The target is a glutathione S-transferase from the NPAAA clade.

Target sequence: MEFFLYDGERQERAIKESLETLRVIENQSGLSEKMFISGNTIGLADIALGWVAHILPVMEEIVGVKFITIDAFPNLHSWMKNFLEIPAVKDNLPPHELLVEYYREKRKVFLAMAFHHHHHH

Starting binder: MKDREEYIDRIMISYGILALEAAEEIEKELKEDGDEDPEKREFYLALLQFILSAYRAFNLLIEADKKEQ

In silico complex, binder last:
């Protein structure tokens, strides 16, 4: 997830590392045979990854990259749609558009802090 | 404005803590059972790495925002 915090070569390396990790999750999750990682209902692994499912598409849009596509990660793509449509999730978490505004501002502040720190070194 | 940001902050911080707690429980189960199944171990380690990376990145964003305010 460091791809959101940096740019240039550090960002490119972080993207590659994220893709490698996502490949392991895609291949070893068993999602080709079940709706959720834990089976027919959500469990601990789904809850943990579900936080990322809300954040990752927002961060992708802001940075201008795309990790989770039907072509590259069909099982994770389907899982994300199913997870985000759970009524408790959908009704209680901020919608995508608000998160884009929220994270864009947070990133702007973070980058300004990092630039200031670099400038004084 | 400020109230909306604080509302979203609270939700996303609480969700991040819940995700981290779930990841810690997975790590505990991995210590007890996962050593006997290499594929299952590989999957859970990748999952834990990804969640921890996301949590670390989120904390850095929140801490930077606090220092600027």
């Amino acid at each position: 997830m460091e791809f959101f915090l940096y740019d240039g070569e550090r960002q490119e390396r972080a993207i590659k590392e994220s893709l490698e990790t996502l490949r392991v999750i895609e291949n070893q999750s068993g999602l080709s045979e079940k709706m959720f990682i834990s089976g027919n209902t959500i469990g601990l692994a789904d809850i943990a990854l579900g936080w990322v499912a809300h954040i990752l598409p927002v961060m992708e849009e802001i940075v201008g990259v795309k990790f989770i596509t039907i072509d590259a990660f069909p099982n994770l793509h389907s899982w994300m749609k199913n997870f985000l449509e759970i009524p408790a999730v959908k009704d209680n978490l901020p919608p995508h558009e608000l998160l884009v505004e929220y994270y864009r501002e947070k990133r702007k502040v973070f980058l300004a802090m990092a630039f200031h720190h670099h400038h004084h070194h | 404005m400020k109230d909306r940001e604080e509302y979203i902050d609270r939700i996303m911080i609480s969700y991040g803590i819940l995700a981290l707690e779930a990841a810690e429980e997975i790590e505990k189960e991995l210590k007890e059972d996962g050593d006997e199944d290499p594929e299952k171990r590989e999957f859970y380690l990748a999952l834990l790495q990804f969640i921890l990376s996301a949590y670390r990145a989120f904390n850095l964003l929140i801490e930077a925002d606090k220092k600027e305010q």

All structures and effects described here were computed from models of the binding interface, not measured.

The first design, I8L + L61A, was predicted to weaken binding. On binder helix 1, Leu8 kept isoleucine's contacts and added the target's Leu98. On helix 2, Leu61 had nestled among the target's Phe4, Leu5, Tyr103, Lys106 and Phe110, a patch that alanine hardly reached. Emptying it was the likelier cost, though neither change was tried alone.

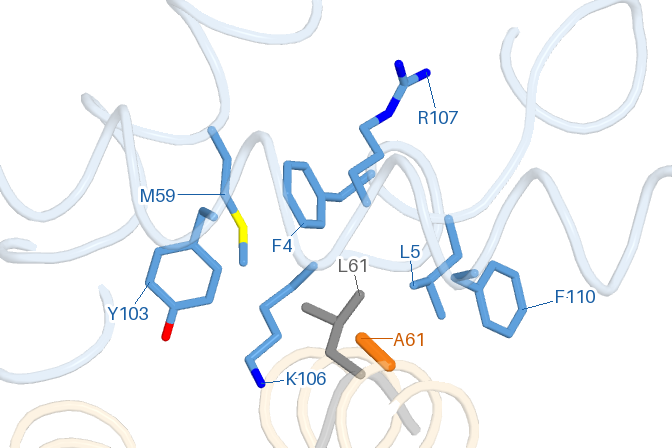
L61A near the target's Phe4, Leu5, Tyr103, Lys106 and Phe110, with the old side chain gray, the new one orange and target residues blue. Dashes in these pictures mark polar contacts in a single prediction; the text goes by what most predictions agree on, which may be fewer bonds.

Y55M left predicted affinity about the same. Methionine lay against the target's Trp51 as tyrosine had, suggesting that this helix 2 contact did not require an aromatic ring. The starting binder remained the best design so far.

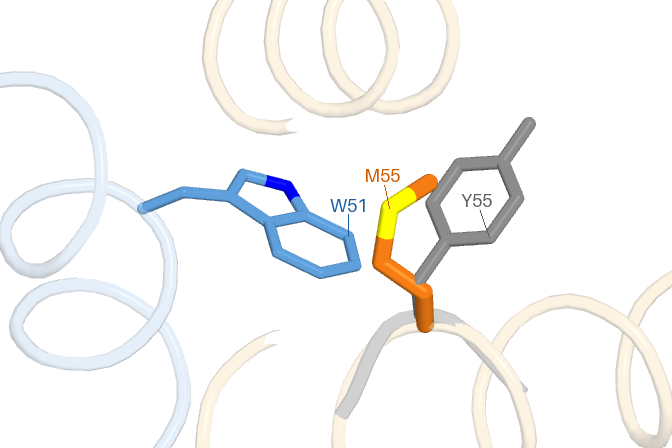
Y55M beside the target's Trp51.

F58L came out ahead in the prediction and became the best design so far. Leucine on helix 2 kept phenylalanine's contacts with the target's Trp51 and Tyr103 and also reached Ile55. A smaller, branched side chain may have fitted between these bulky residues more easily than a rigid ring.

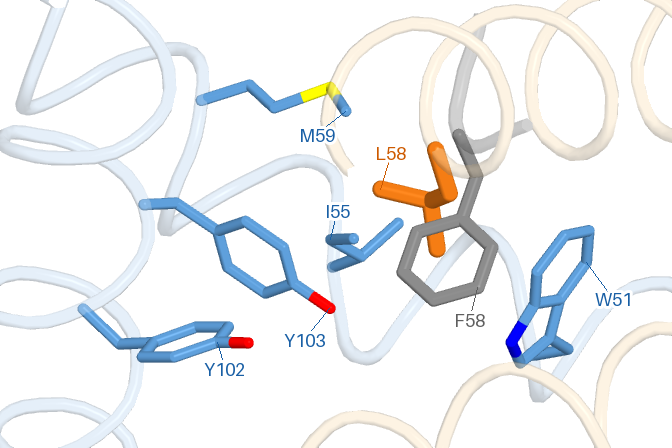
F58L with the target's Trp51, Ile55, Tyr102 and Tyr103.

With A64L, predicted affinity was lower. Alanine, late in helix 2, had touched the target's Phe110, and leucine extended to Val109 and Met113 too. However, the binder's Glu5 lost its salt bridge to the target's Lys106, and other contacts slipped. The extra bulk may have nudged the binder out of position.

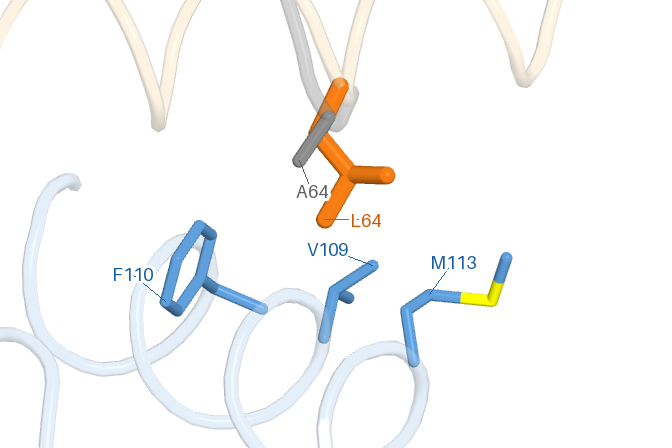
A64L near the target's Val109, Phe110 and Met113.

E5Q made no real difference to the prediction and was not kept. Glutamate on helix 1 had formed a salt bridge with the target's Lys106. Glutamine gave that up but stayed against the target's Tyr102, with a hydrogen bond involving the backbone, so the charge seemed dispensable.

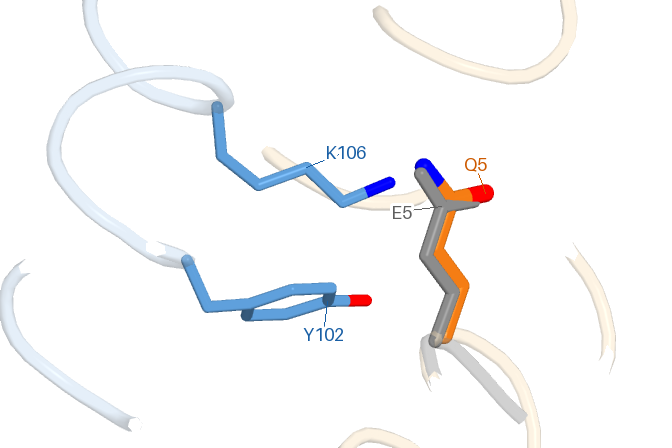
E5Q beside the target's Tyr102 and Lys106.

Y15Q + F50L was predicted to strengthen binding, and both changes were carried forward. On helix 1, Gln15 kept only the target's Leu93, giving up tyrosine's packing and hydrogen bonds around Ile47 and Trp51. On helix 2, Leu50 touched a smaller patch than phenylalanine had, made of the target's Thr21, Ile25 and Val52. Elsewhere, the binder's Asp9 regained a salt bridge to the target's Lys106. Shedding the rings may have let the helices settle better, but neither change could be credited alone.

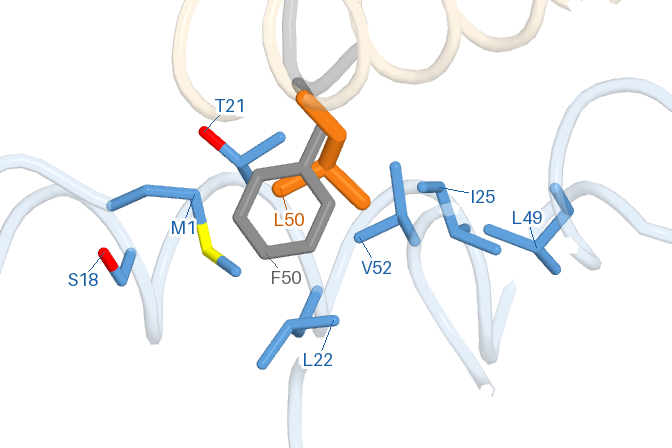
F50L among the target's Met1, Thr21, Leu22, Ile25 and Val52.

Q15D + A64I fell far behind the best design so far in the prediction. Asp15 only grazed the target's Leu93 and Trp51, placing a charge beside nonpolar surface, while Ile64 added the target's Met113. The salt bridge from binder Asp9 also disappeared. Either change could have hurt, and the result agreed with the earlier cost of enlarging Ala64.

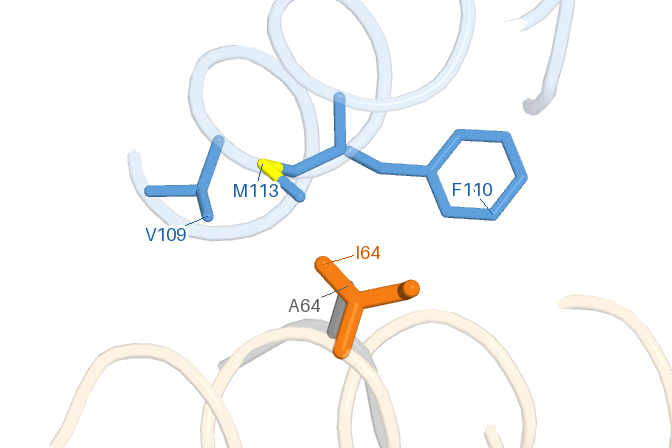
A64I near the target's Val109, Phe110 and Met113.

Predicted affinity was lower for G16P + I51F. Pro16 made fuller contact with the target's Trp51 than glycine had, and Phe51 traded the target's Ala48 for Val52. The binder's Met12 lost a hydrogen bond to that tryptophan. Proline could have distorted helix 1, or the new ring on helix 2 could have crowded the interface.

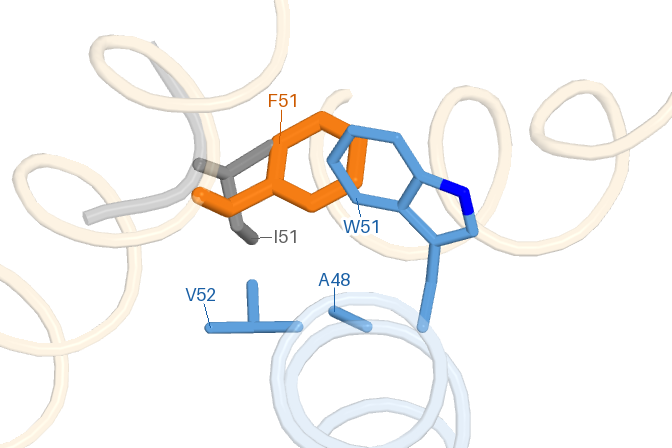
I51F with the target's Ala48, Trp51 and Val52.

A57R + D65K, both on helix 2, was predicted to weaken binding greatly. Ala57 had rested against the target's Leu5, whereas arginine reached to Tyr103. Asp65 had formed a salt bridge with the target's Lys106, and lysine found no lasting partner. Like charges may have repelled there, and arginine was probably a poor match for alanine's nonpolar site.

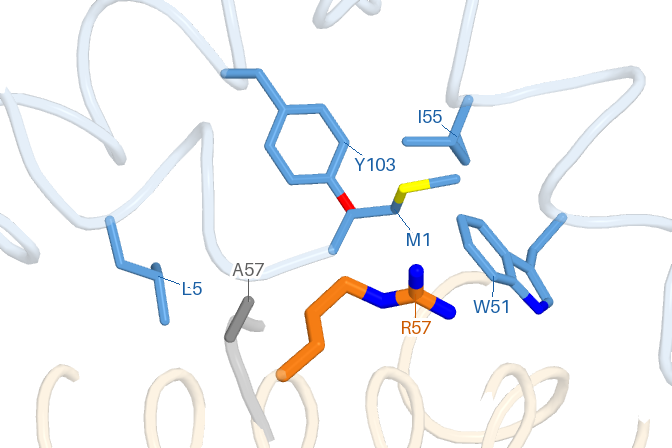
A57R near the target's Met1, Leu5, Trp51 and Tyr103.

E68L left the prediction essentially unchanged. Both side chains touched the target's Val109 from the end of helix 2, so making this peripheral contact more hydrophobic offered no evident gain.

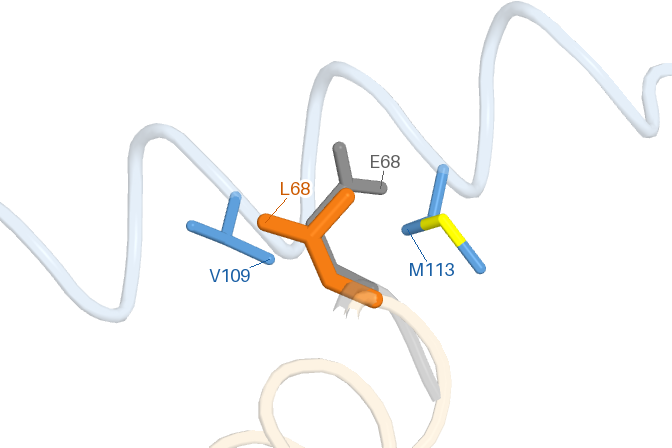
E68L beside the target's Val109 and Met113.

For L58F + I62E, predicted affinity was much lower. Leu58 had sat against the target's Tyr102 and Tyr103, but the restored phenylalanine only brushed Tyr103. Glu62 gained a salt bridge with the target's Lys106, which isoleucine had scarcely reached, yet this did not rescue the pair. The result fitted the earlier preference for leucine at 58, though glutamate may have contributed to the loss.

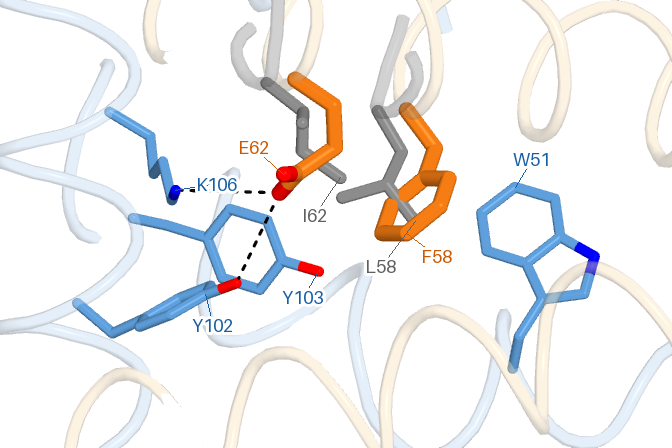
L58F + I62E with the target's Trp51, Tyr102, Tyr103 and Lys106.

A22R + Y55D came out behind in the prediction. On helix 1, Arg22 kept alanine's contacts with the target's Leu44 and Ala48 and added Ile47, while Asp55 still touched the target's Trp51. Both changes put charges against hydrophobic surface, which may have been costly, and binder Met12 lost its hydrogen bond to the tryptophan.

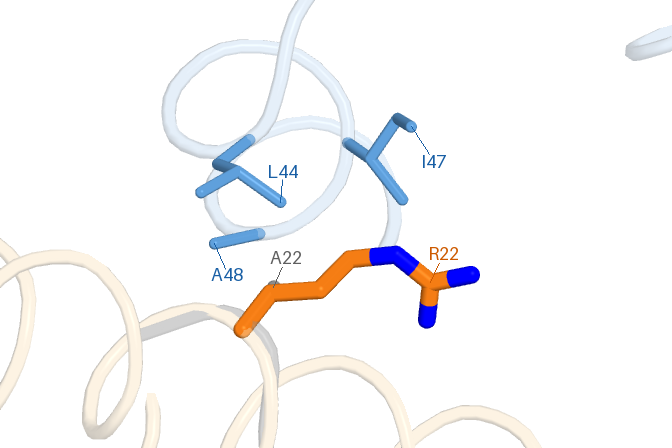
A22R near the target's Leu44, Ile47 and Ala48.

Y55P + L60H was predicted to weaken binding. His60 engaged the target's Leu5 and Phe110 more than leucine had, but Pro55 lost touch with the target's Trp51. Proline lacks the backbone NH that a helix uses for hydrogen bonding, so disruption of helix 2 was a plausible cause.

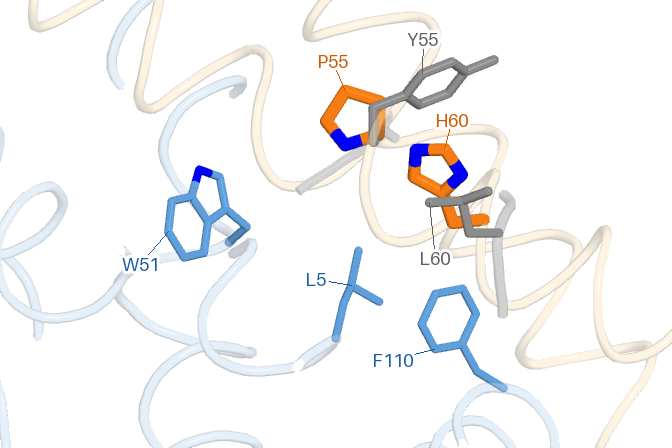
Y55P + L60H with the target's Leu5, Trp51 and Phe110.

With E5Q + M12Q, predicted affinity was higher, making this the best design so far. Gln5 lay against the target's Tyr102 and hydrogen-bonded to Lys106, both of which glutamate had by then only skimmed. On helix 1, Met12 had touched the target's Trp51, Ile55, Pro94 and Leu99, with a backbone-mediated hydrogen bond to the tryptophan. Gln12 instead hydrogen-bonded to Trp51 and Tyr103 and rested against Tyr102 and Tyr103. Its amide could pair with the polar groups on those rings. Since E5Q alone had been neutral in an earlier design, M12Q was the likelier source of the gain.

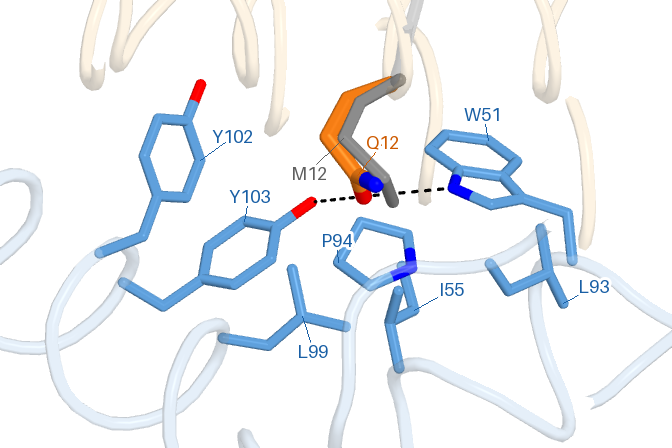
M12Q among the target's Trp51, Ile55, Pro94, Leu99, Tyr102 and Tyr103.

Y55F + K67A came out level in the prediction and was not kept. Phe55 preserved the contact with the target's Trp51, so tyrosine's hydroxyl appeared unnecessary. Near the binder's C-terminus, neither lysine nor alanine at 67 did more than graze the target's Met113.

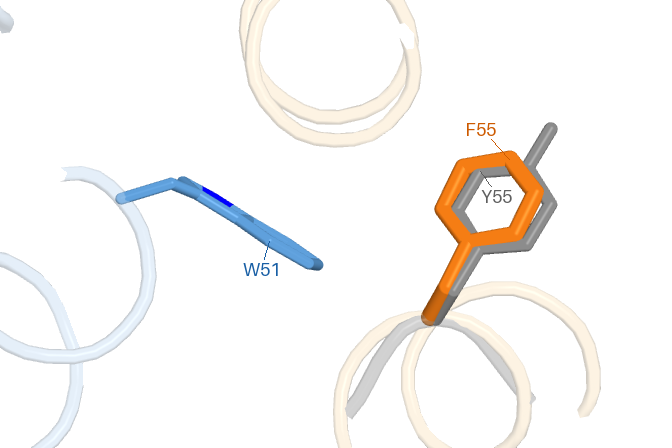
Y55F beside the target's Trp51.

Predicted affinity also held steady with E39N + L45K, both early in helix 2. Asn39 touched the target's Gln28 as glutamate had, and position 45 made no consistent contact with either side chain. That distance from the target probably explained why a new charge was tolerated.

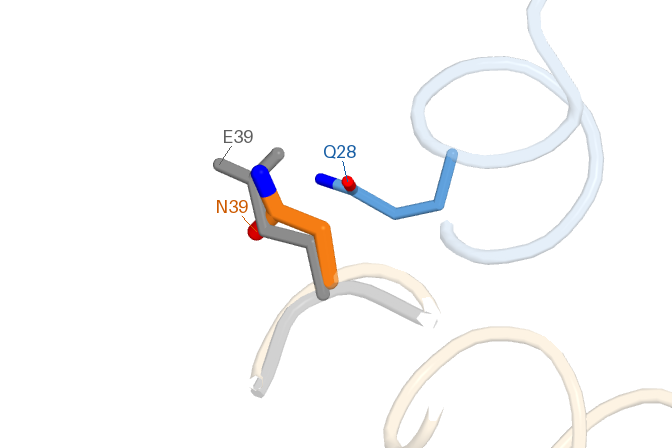
E39N beside the target's Gln28.

E39T + Y55E had no clear effect on predicted binding. Thr39 kept the contact with the target's Gln28, and Glu55 kept the one with Trp51. Position 55 could evidently accept a negative charge, which cast some suspicion on Arg22 in the earlier A22R + Y55D pair, although aspartate is shorter than glutamate and less suited to helices.

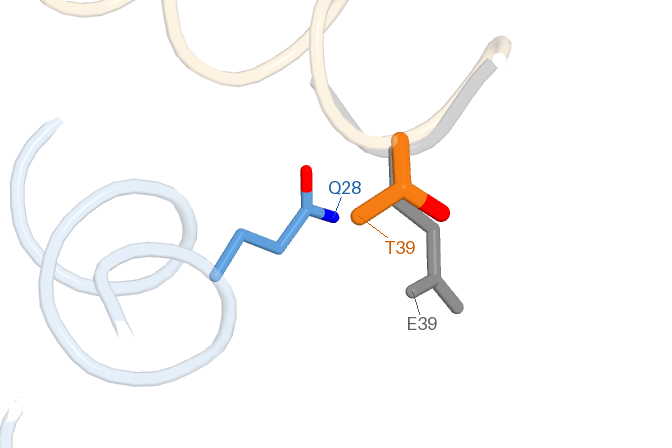
E39T beside the target's Gln28.

Q12R was predicted to weaken binding sharply. Arginine still touched the target's Tyr103 but lost glutamine's hydrogen bonds to Trp51 and Tyr103, along with the Tyr102 contact. The salt bridge between binder Asp9 and target Lys106 vanished too. Arginine is long and charged and cannot accept hydrogen bonds as an amide does, which probably made it a poor fit among these rings.

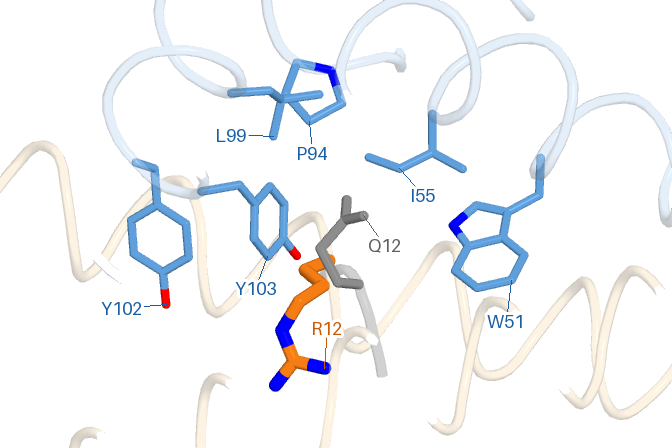
Q12R among the target's Trp51, Ile55, Leu99, Tyr102 and Tyr103.

A22L + Y55K came out far behind in the prediction. Leu22 touched the same target residues as alanine, Ile47 and Ala48, while Lys55 largely lost contact with the target's Trp51. Further along helix 1, Gln12 lost its hydrogen bond to that tryptophan, and Gln5 and Asp9 lost their links to the target's Lys106. Extra bulk at 22 may have shifted the helix, as it might have with arginine, but lysine's share could not be separated.

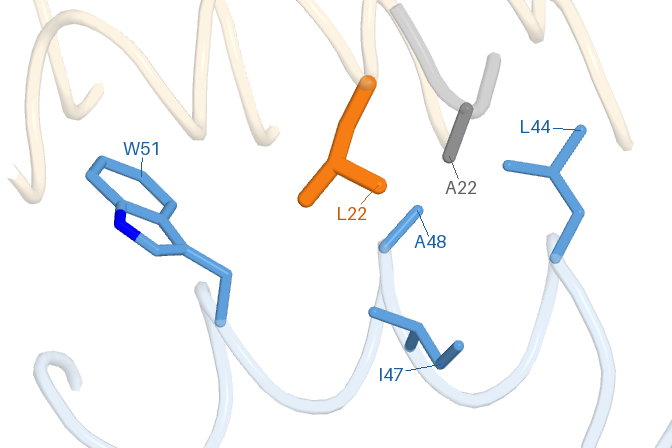
A22L near the target's Leu44, Ile47, Ala48 and Trp51.

The best design overall carried E5Q + M12Q + Y15Q + F50L + F58L. It came out far ahead of the starting binder in the prediction, with a confidently modelled interface.

Final binder: MKDRQEYIDRIQISQGILALEAAEEIEKELKEDGDEDPEKREFYLALLQLILSAYRALNLLIEADKKEQ

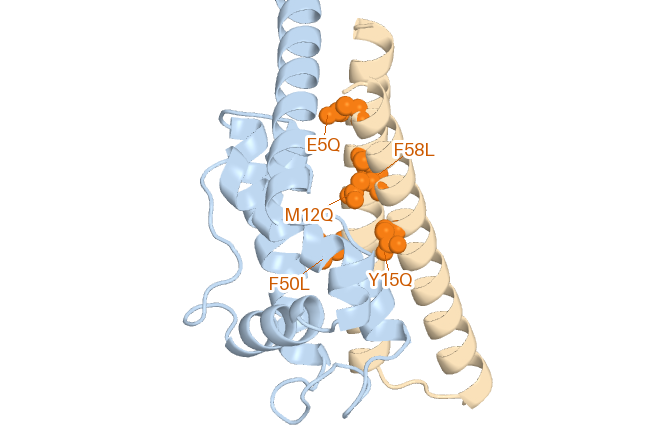
The final complex, with the target pale blue, the binder pale orange and the side chains that differ from the start shown as orange spheres.

For this target, the predictions favored medium-sized side chains around its aromatic residues. The clearest preferences were binder Leu58 against the target's Trp51 and Tyr103, and binder Gln12 hydrogen-bonding to the same pair. Gln15 beside the target's Leu93 and Leu50 against its Thr21, Ile25 and Val52 were favored together. Leu61 appeared worth keeping to fill the patch around the target's Phe4, Leu5 and Phe110, as did Asp9 and Asp65 as partners for its Lys106. Binder Phe43 covered the target's Ile25 and Ile37 but was never varied.

The predictions also favored a small residue at binder position 64 and, on evidence from paired changes only, at 22 and 57. Positions 39, 45, 67 and 68 tolerated the substitutions tried, and 55 accepted methionine, phenylalanine or glutamate. The things to avoid were arginine at 12, phenylalanine at 58 and extra bulk at 64, and probably also proline within the helices, aspartate at 15 and a positive charge facing the target's Lys106.